# A nanobody against an arachnid protein tyrosine phosphatase

The target was a protein tyrosine phosphatase from an arachnid.

Target sequence: MGSKRCKSRPKNRYKDIVPYDKSRVILPKCDGIPGSDYINASYVKGASGALAYIAAQGPLPNTVIDFWRMIWVCDVQVVVMACNEKESGKNKCENYWPCKGEIKHYGNISVELIETSQICPDFLVRTLLVKCDSEMRDVYQFHYTSWPDHGIPDTVQPILELVRLMRDCQASETVPIVVHCSAGCGRTGTICAVDFVWACLRQGKLSEDFSLFPNCFRT

Starting nanobody, numbered sequentially: QVQLQESGGGLVQAGGSLRLSCAASGNIIMVRIKGWYRQAPGKEREFVASISSSGDIKYADSVKGRFTISRDNAKNTVYLQMNSLKPEDTAVYYCAVGKRVPGRLDEYDFYWGQGTQVTVSS

Predicted starting complex, target first:
């Protein structure tokens, strides 16, 4: 029953914004830890029909480890953060990456900040070296920092550039890109929609069948 | 695709100095190693210097103490300061960047510039 799962989950940033069981990301259970398979994150289909995105809430202090477990288990290479830690004096997302020169441990996953690249005034990219067991991976965090408190950005060019660069890092839709803001809805949905339309244009679907354009927006 | 544009080559007398620049553009996000290689006529391309994203620097033995690699991350540019130049340093100098091969910890794909000529006269 849905309320039983919701009632046992202080892992939701907003009580009324929870993932559907059908599409939620399910983490491997940790022995003896109730609710260890839960994270407020949902798979979203891309233009190819693959599960191209994970739409997630911004991590809470008690879910940062789960957030990194998700990144690792799902082979995520690209994370898009469309919010800041605080906005208008309110906490929107827990800090989940280390400072330069620091290695932070999130359970058995360690993360090191290798480089921060300010691409334009609106977003930057952090190169993170992530280690778990005997394996290392690079994860690229695209952080859009200038999204207005209400509405959408006045210009779309920085969002388009962010999406282009993230797809230069990862063209394939067979590995999901994590996209989050605070709740994982509005700004997250905008980023996914832009990438979805871009993917349709790159595949020629809009030029071949105009009716596909409305279908891209229904997922 | 990473695009590399070298500059700063030229003709210089032995004992002189040159500073090479390499501006990187395009798909630069995944670049982990930046460096310089050189190739004299009839010889194989050889390593000169490199700098990693984490700041680790390496030099070929033949240039240690004379050449200095540095970077400007804001301009996505890498530099090679070449001092105390010798006729043996005459070569085409190539900027190179390495992107990590996905799923391989120790492997990089390298992308090359077109090269800039450095000629050191005696």
């Amino acid at each position: 029953m849905g309320s039983k799962r919701c009632k046992s989950r202080p892992k939701n940033r907003y009580k009324d914004i929870v993932p559907y069981d059908k599409s939620r990301v399910i983490l491997p259970k940790c022995d003896g830890i109730p609710g260890s398979d839960y994270i407020n994150a949902s798979y979203v289909k891309g233009a190819s029909g693959a599960l191209a995105y994970i739409a997630a809430q911004g991590p809470l202090p008690n879910t940062v480890i789960d957030f990194w477990r998700m990144i690792w288990v799902c082979d995520v290479q690209v994370v898009v953060m469309a919010c800041n830690e605080k906005e208008s004096g309110k906490n929107k997302c827990e800090n989940y990456w280390p400072c330069k020169g620091e290695i932070k441990h999130y359970g058995n996953i360690s993360v090191e900040l290798i480089e921060t690249s300010q691409i334009c005034p609106d977003f930057l990219v952090r190169t993170l070296l992530v280690k778990c067991d005997s394996e290392m991976r690079d994860v690229y965090q695209f952080h859009y920092t200038s999204w207005p408190d209400h509405g959408i950005p006045d210009t779309v060019q920085p969002i388009l550039e962010l999406v282009r660069l993230m797809r230069d890092c990862q063209a394939s839709e067979t590995v999901p890109i994590v996209v989050h803001c605070s709740a994982g809805c509005g700004r997250t949905g905008t980023i996914c929609a832009v990438d979805f339309v871009w993917a349709c244009l790159r595949q020629g679907k809009l030029s071949e069948d105009f009716s596909l354009f409305p279908n891209c927006f229904r997922t | 695709q990473v695009q590399l544009q070298e500059s700063g080559g030229g003709l210089v007398q032995a004992g002189g100095s040159l500073r090479l620049s390499c501006a990187a553009s395009g798909n630069i996000i995944m670049v982990r190693i930046k460096g310089w290689y050189r190739q004299a006529p009839g010889k194989e391309r050889e390593f000169v210097a490199s700098i990693s994203s984490s700041g680790d620097i390496k030099y070929a033995d033949s240039v240690k103490g004379r050449f200095t690699i540095s970077r400007d991350n804001a301009k996505n540019t890498v530099y090679l300061q070449m001092n105390s130049l010798k006729p043996e340093d005459t070569a085409v100098y190539y900027c190179a960047v390495g992107k990590r091969v996905p799923g391989r910890l120790d492997e990089y794909d390298f992308y090359w510039g077109q090269g800039t000529q450095v000629t050191v006269s005696s």

None of these binders was made or assayed; all structures and effects on binding are computed predictions.

## CDR1 and CDR3 against the target's helix and strands

The first trial put threonine in place of Ile28, in the binder's CDR1 loop, and was predicted to be beneficial. Neither side chain touched the target consistently, so the contacts did not explain the advantage of the smaller, more polar residue. This variant became the parent, the design on which further mutations were made.

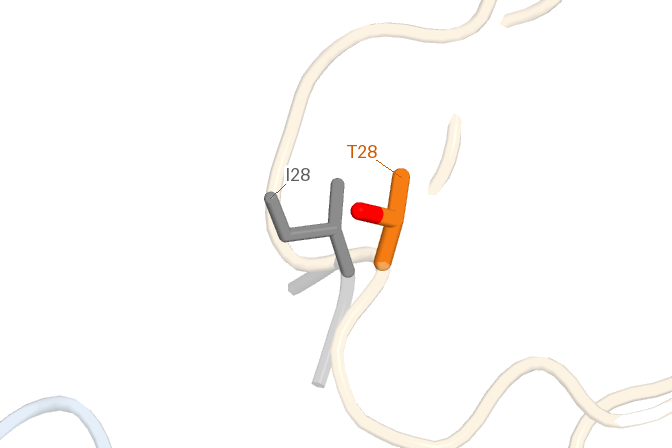
Threonine in place of Ile28, with old side chains gray, new ones orange and target residues blue in the close-ups, though none is near enough to appear here. Each close-up shows one of several predicted models, with close polar atoms joined by dashes; the discussion ignores those that don't recur across predictions.

The second trial combined lysine in place of Gly26, in CDR1, with tyrosine in place of Leu105, in CDR3, and was expected to enhance affinity. Lys26 grazed the target's helical Asp168, where glycine had made no lasting contact. Leu105 had rested on target Met136; the tyrosine kept that contact, reached target Leu129 and hydrogen-bonded to target Glu112. A ring tipped with a hydroxyl plausibly suited this patch of nonpolar and acidic strand residues.

The pose also shifted. Binder Arg32 exchanged its salt bridge with target Asp138 for a hydrogen bond and packing with target Thr127, and binder Ser53 hydrogen-bonded to target Glu115. Both mutations were carried forward, though this trial could not divide the credit.

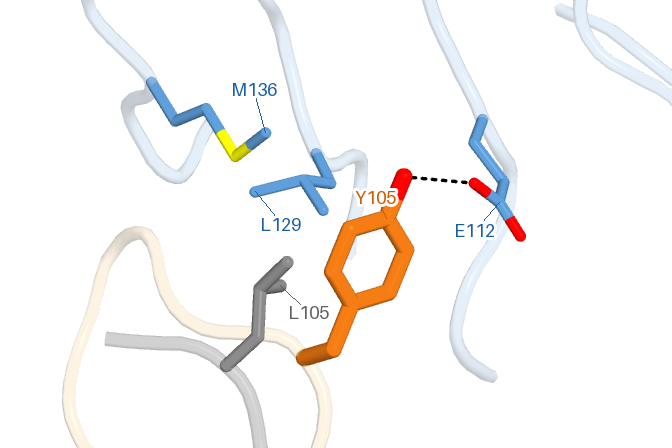
Tyrosine in place of Leu105, with target Glu112, Leu129 and Met136.

With aspartate in place of Asn27, in CDR1, the predicted effect was positive. In the parent, the asparagine had only brushed target Glu161, Leu165 and Asp168. Now the backbones of binder Asp27 and Thr28 hydrogen-bonded to Asp168, and binder Tyr105 packed against target Glu112, although binder Ile29 and Arg32 lost their packing on target Leu165 and Thr127, respectively. The new carboxylate lay close to the like charge of Asp168, so a better-seated backbone may have outweighed some repulsion. Asp27 was kept in the parent.

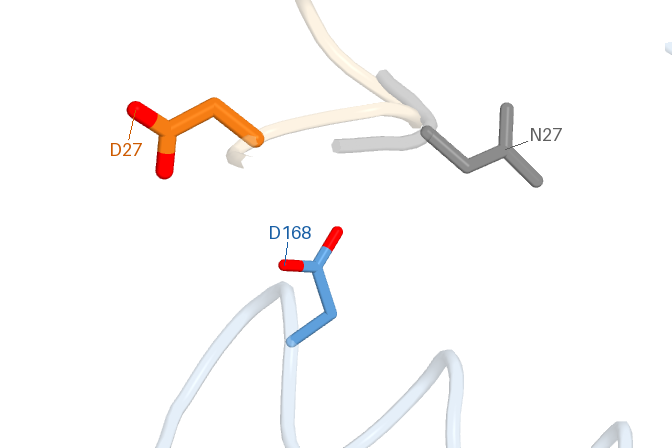
Aspartate in place of Asn27, beside target Asp168.

Arginine in place of Pro102, in CDR3, was predicted to diminish binding. The proline had lain against target Asp138. In a shifted pose, the arginine formed a salt bridge with target Asp75 and packed against target Gln77 and the similarly charged Arg137. Despite some new packing elsewhere, the CDR1 backbone bonds to target Asp168 disappeared, as did the parent's salt bridge from binder Arg32 to target Glu115. The new ion pair apparently did not repay these losses, and proline was retained.

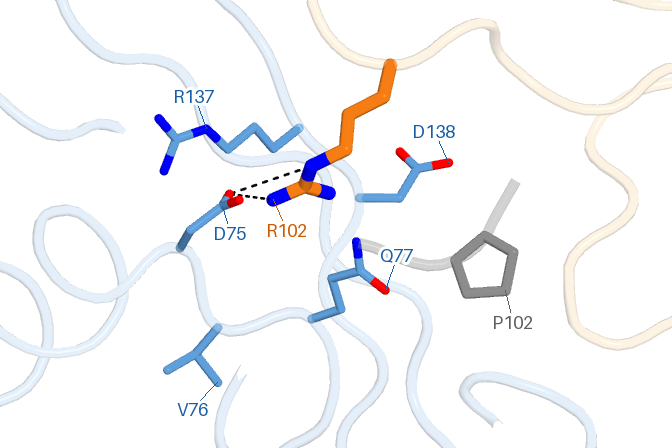
Arginine in place of Pro102, with target Asp75, Gln77, Arg137 and Asp138.

The next trial put asparagine back in place of Asp27 and tyrosine in place of Phe110, in CDR3, and was expected to reduce affinity greatly. Asn27 merely skimmed target Asp168, and the backbone bonds from binder positions 27 and 28 were gone. Neither aromatic residue at position 110 engaged the target steadily. The contacts pointed to the reversion, without excluding a cost from the tyrosine, and neither was kept.

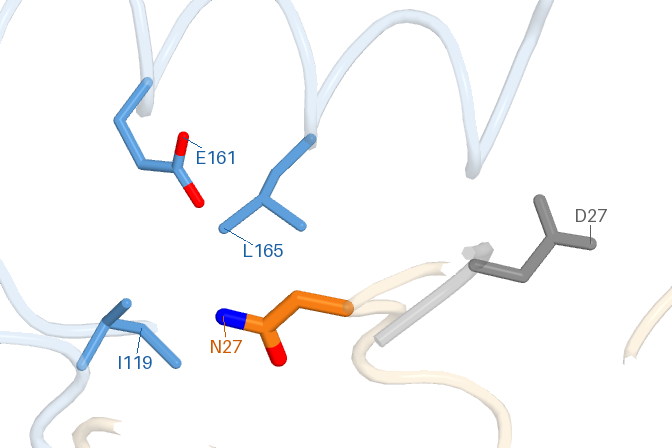
Asparagine in place of Asp27, with target Ile119, Glu161 and Leu165.

## CDR2 and CDR3 near target Glu115 and Asp138

Methionine in place of Ser53, in CDR2, was predicted to be deleterious. Where the serine had only lightly touched target Glu115, the longer side chain packed against it and target Ser117. However, the CDR1 backbone lost its bonds to target Asp168, suggesting that added bulk in one loop could unsettle another. The parent stayed unchanged.

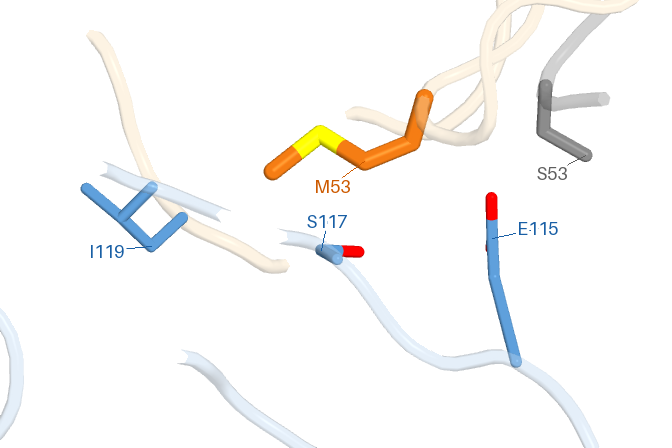
Methionine in place of Ser53, with target Glu115, Ser117 and Ile119.

For alanine in place of Ser53 together with arginine in place of Pro102, the predicted effect was strongly negative. The original residues had bordered target Glu115 and Asp138, but the variant could not be placed reliably on the target, leaving no new contacts to interpret. The pair was dropped.

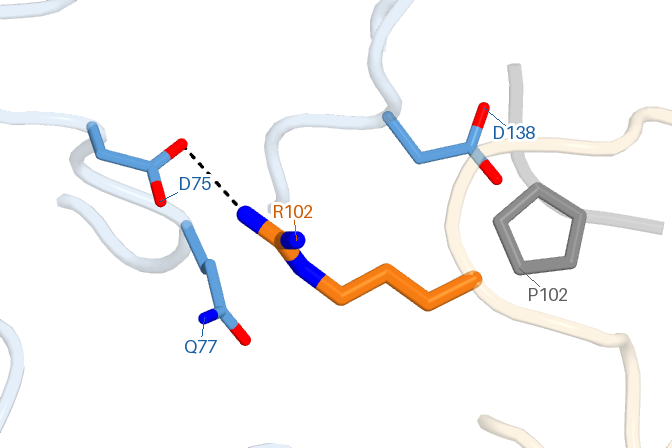
Arginine in place of Pro102, with target Asp75, Gln77 and Asp138.

Isoleucine in place of Gly103, in CDR3, was predicted to diminish binding sharply. The glycine backbone had hydrogen-bonded to target Asp138, whereas the variant had no dependable pose. Glycine permits close approach and unusual backbone angles, either of which a branched side chain might have prevented. Glycine stayed.

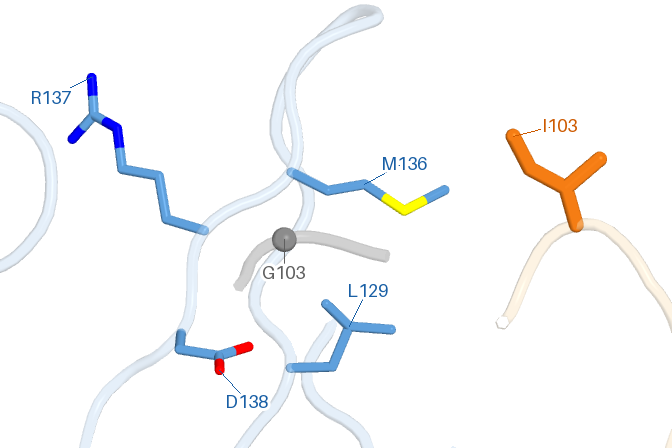
Isoleucine in place of Gly103, overlaid on the parent's pose beside target Leu129, Met136, Arg137 and Asp138.

A trial pairing isoleucine in place of Val31, in CDR1, with alanine in place of Ser53 was expected to reduce affinity. Position 31 made no stable target contact in either form, and alanine grazed target Glu115 as serine had. Binder Arg32 regained packing on target Thr127, but the CDR1 backbone bonds to target Asp168 were lost, hinting at an indirect cost. Neither mutation was adopted.

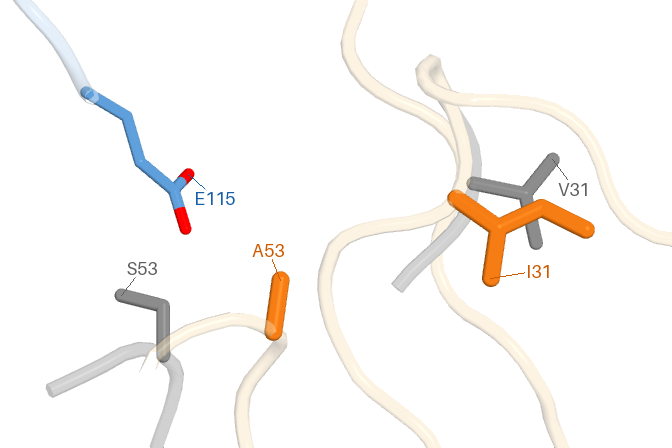
Isoleucine in place of Val31 and alanine in place of Ser53, with target Glu115.

On its own, alanine in place of Ser53 was predicted to be deleterious. The faint contact with target Glu115 persisted, and the only loss was the packing of binder Tyr105 on target Glu112. The contacts explained little, but the results for alanine and methionine suggested a preference for a small polar residue. Serine was retained.

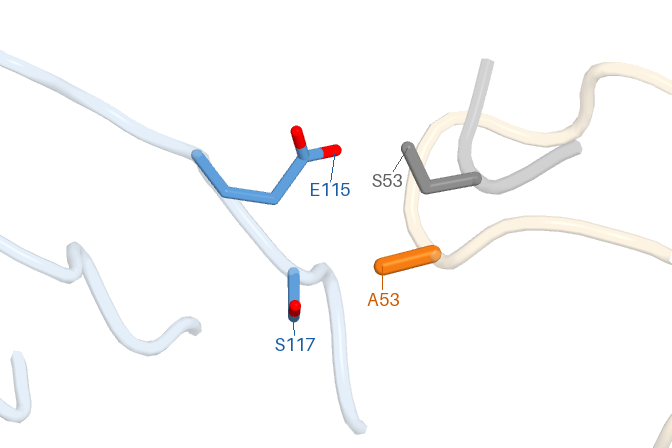
Alanine in place of Ser53, with target Glu115 and Ser117.

Phenylalanine in place of Gly103, combined with tryptophan in place of Arg104, was expected to reduce affinity severely. In the parent, Gly103 had bonded to target Asp138 and Arg104 had just reached target Leu129; the variant yielded no trustworthy pose and was set aside. Crowding at position 103 would fit the isoleucine result, though the tryptophan's share remained unknown.

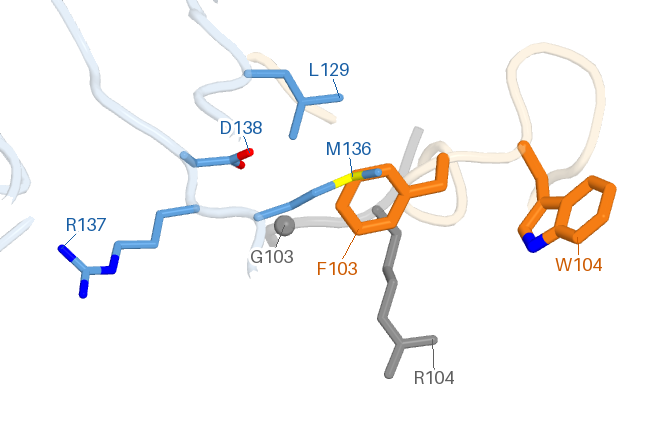
Phenylalanine in place of Gly103 and tryptophan in place of Arg104, overlaid on the parent's pose beside target Leu129, Met136, Arg137 and Asp138.

With glutamate in place of Pro102, the predicted effect was negative. Both residues packed against target Asp138, so the contacts offered no explanation. Since replacements of either charge had fared worse, proline's rigid ring may have helped to shape CDR3, and it remained in the parent.

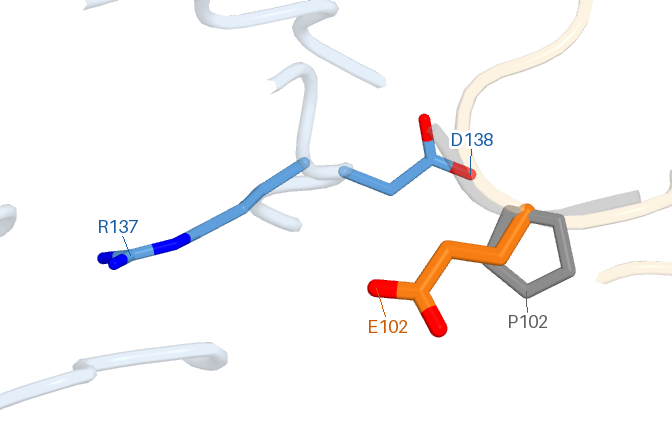
Glutamate in place of Pro102, with target Arg137 and Asp138.

## The contacts at target Glu112 and Asp168

Alanine in place of Thr28, together with glutamine in place of Tyr105, was predicted to be highly deleterious. Thr28 had hydrogen-bonded to target Asp168 through backbone and side chain, while Tyr105 had engaged target Glu112 and Leu129. Neither replacement held a steady contact. The pose shifted and, although other contacts formed, binder Asp27 lost its bond to target Asp168, Ile29 left target Tyr140, and Arg32 lost its salt bridge with target Glu115. The mutations' separate costs were unresolved, and both were discarded.

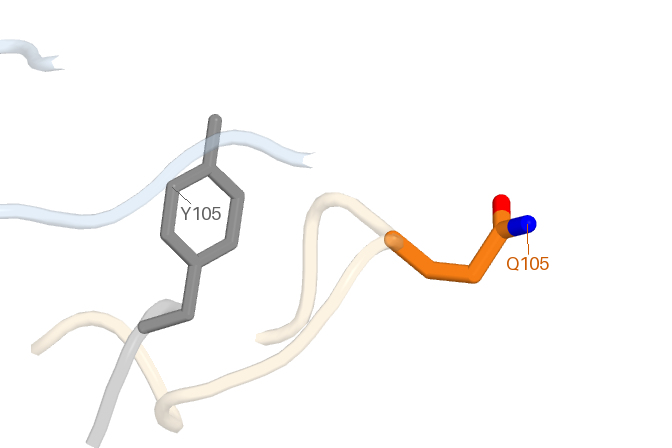
Glutamine in place of Tyr105, with no target residue near enough to be drawn.

Glycine in place of Lys26 was predicted to diminish binding markedly. The lysine had made only glancing contact with target Asp168, yet without it binder Asp27 and Thr28 lost their backbone bonds to that residue. Glycine may have loosened the loop, or the lysine's charge may have eased repulsion between the neighbouring aspartates. Lysine was kept.

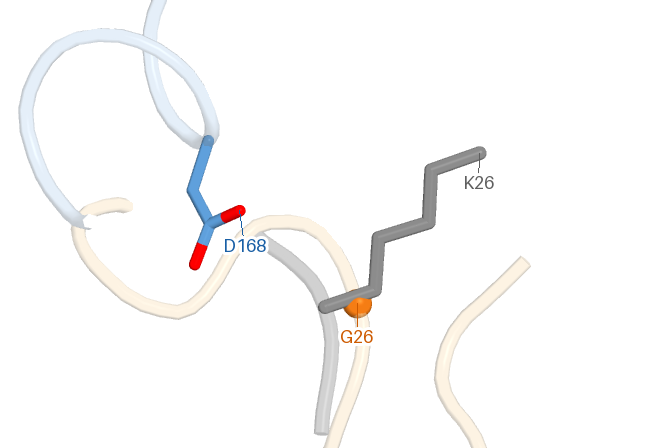
Glycine in place of Lys26, beside target Asp168.

## The interface as a whole

The best design came from the third trial and carried Lys26, Asp27, Thr28 and Tyr105. It was predicted to bind far better than the starting nanobody, with moderate confidence in the modelled interface.

Final sequence: QVQLQESGGGLVQAGGSLRLSCAASKDTIMVRIKGWYRQAPGKEREFVASISSSGDIKYADSVKGRFTISRDNAKNTVYLQMNSLKPEDTAVYYCAVGKRVPGRYDEYDFYWGQGTQVTVSS

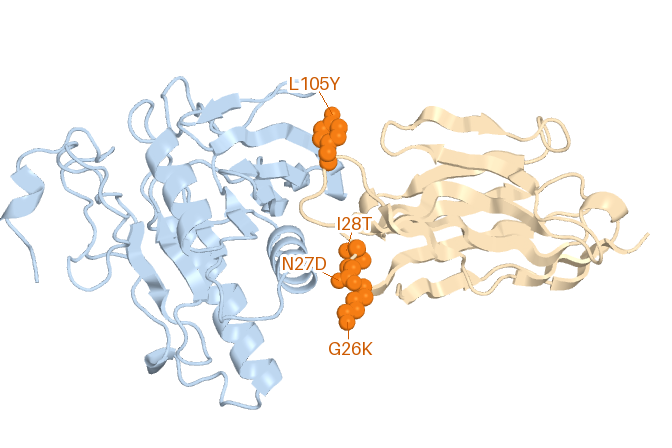
The final complex, with the target pale blue, the binder pale orange and the side chains that differ from the start as orange spheres.

At the target's helix, the predictions favored a CDR1 backbone bonded to Asp168, with lysine, aspartate and threonine at binder positions 26 to 28. On the strands, they favored tyrosine at binder position 105 for target Glu112 and Leu129, proline and glycine at 102 and 103 against target Asp138, and a small polar serine at 53 near target Glu115.

Unmutated binder residues completed the modelled interface. Nonpolar Ile29 covered target Val125, Tyr140 and Phe142, with binder Met30 also on Tyr140. Cationic Arg32 and Arg100 paired with target Glu115 and Asp138, respectively, and framework Asn73 bonded to the backbone of target Gln118.

The predictions disfavored glycine at binder position 26, bulk at 103, either charge at 102 and nonpolar residues at 53, as well as new contacts gained at the expense of CDR1's hold on target Asp168.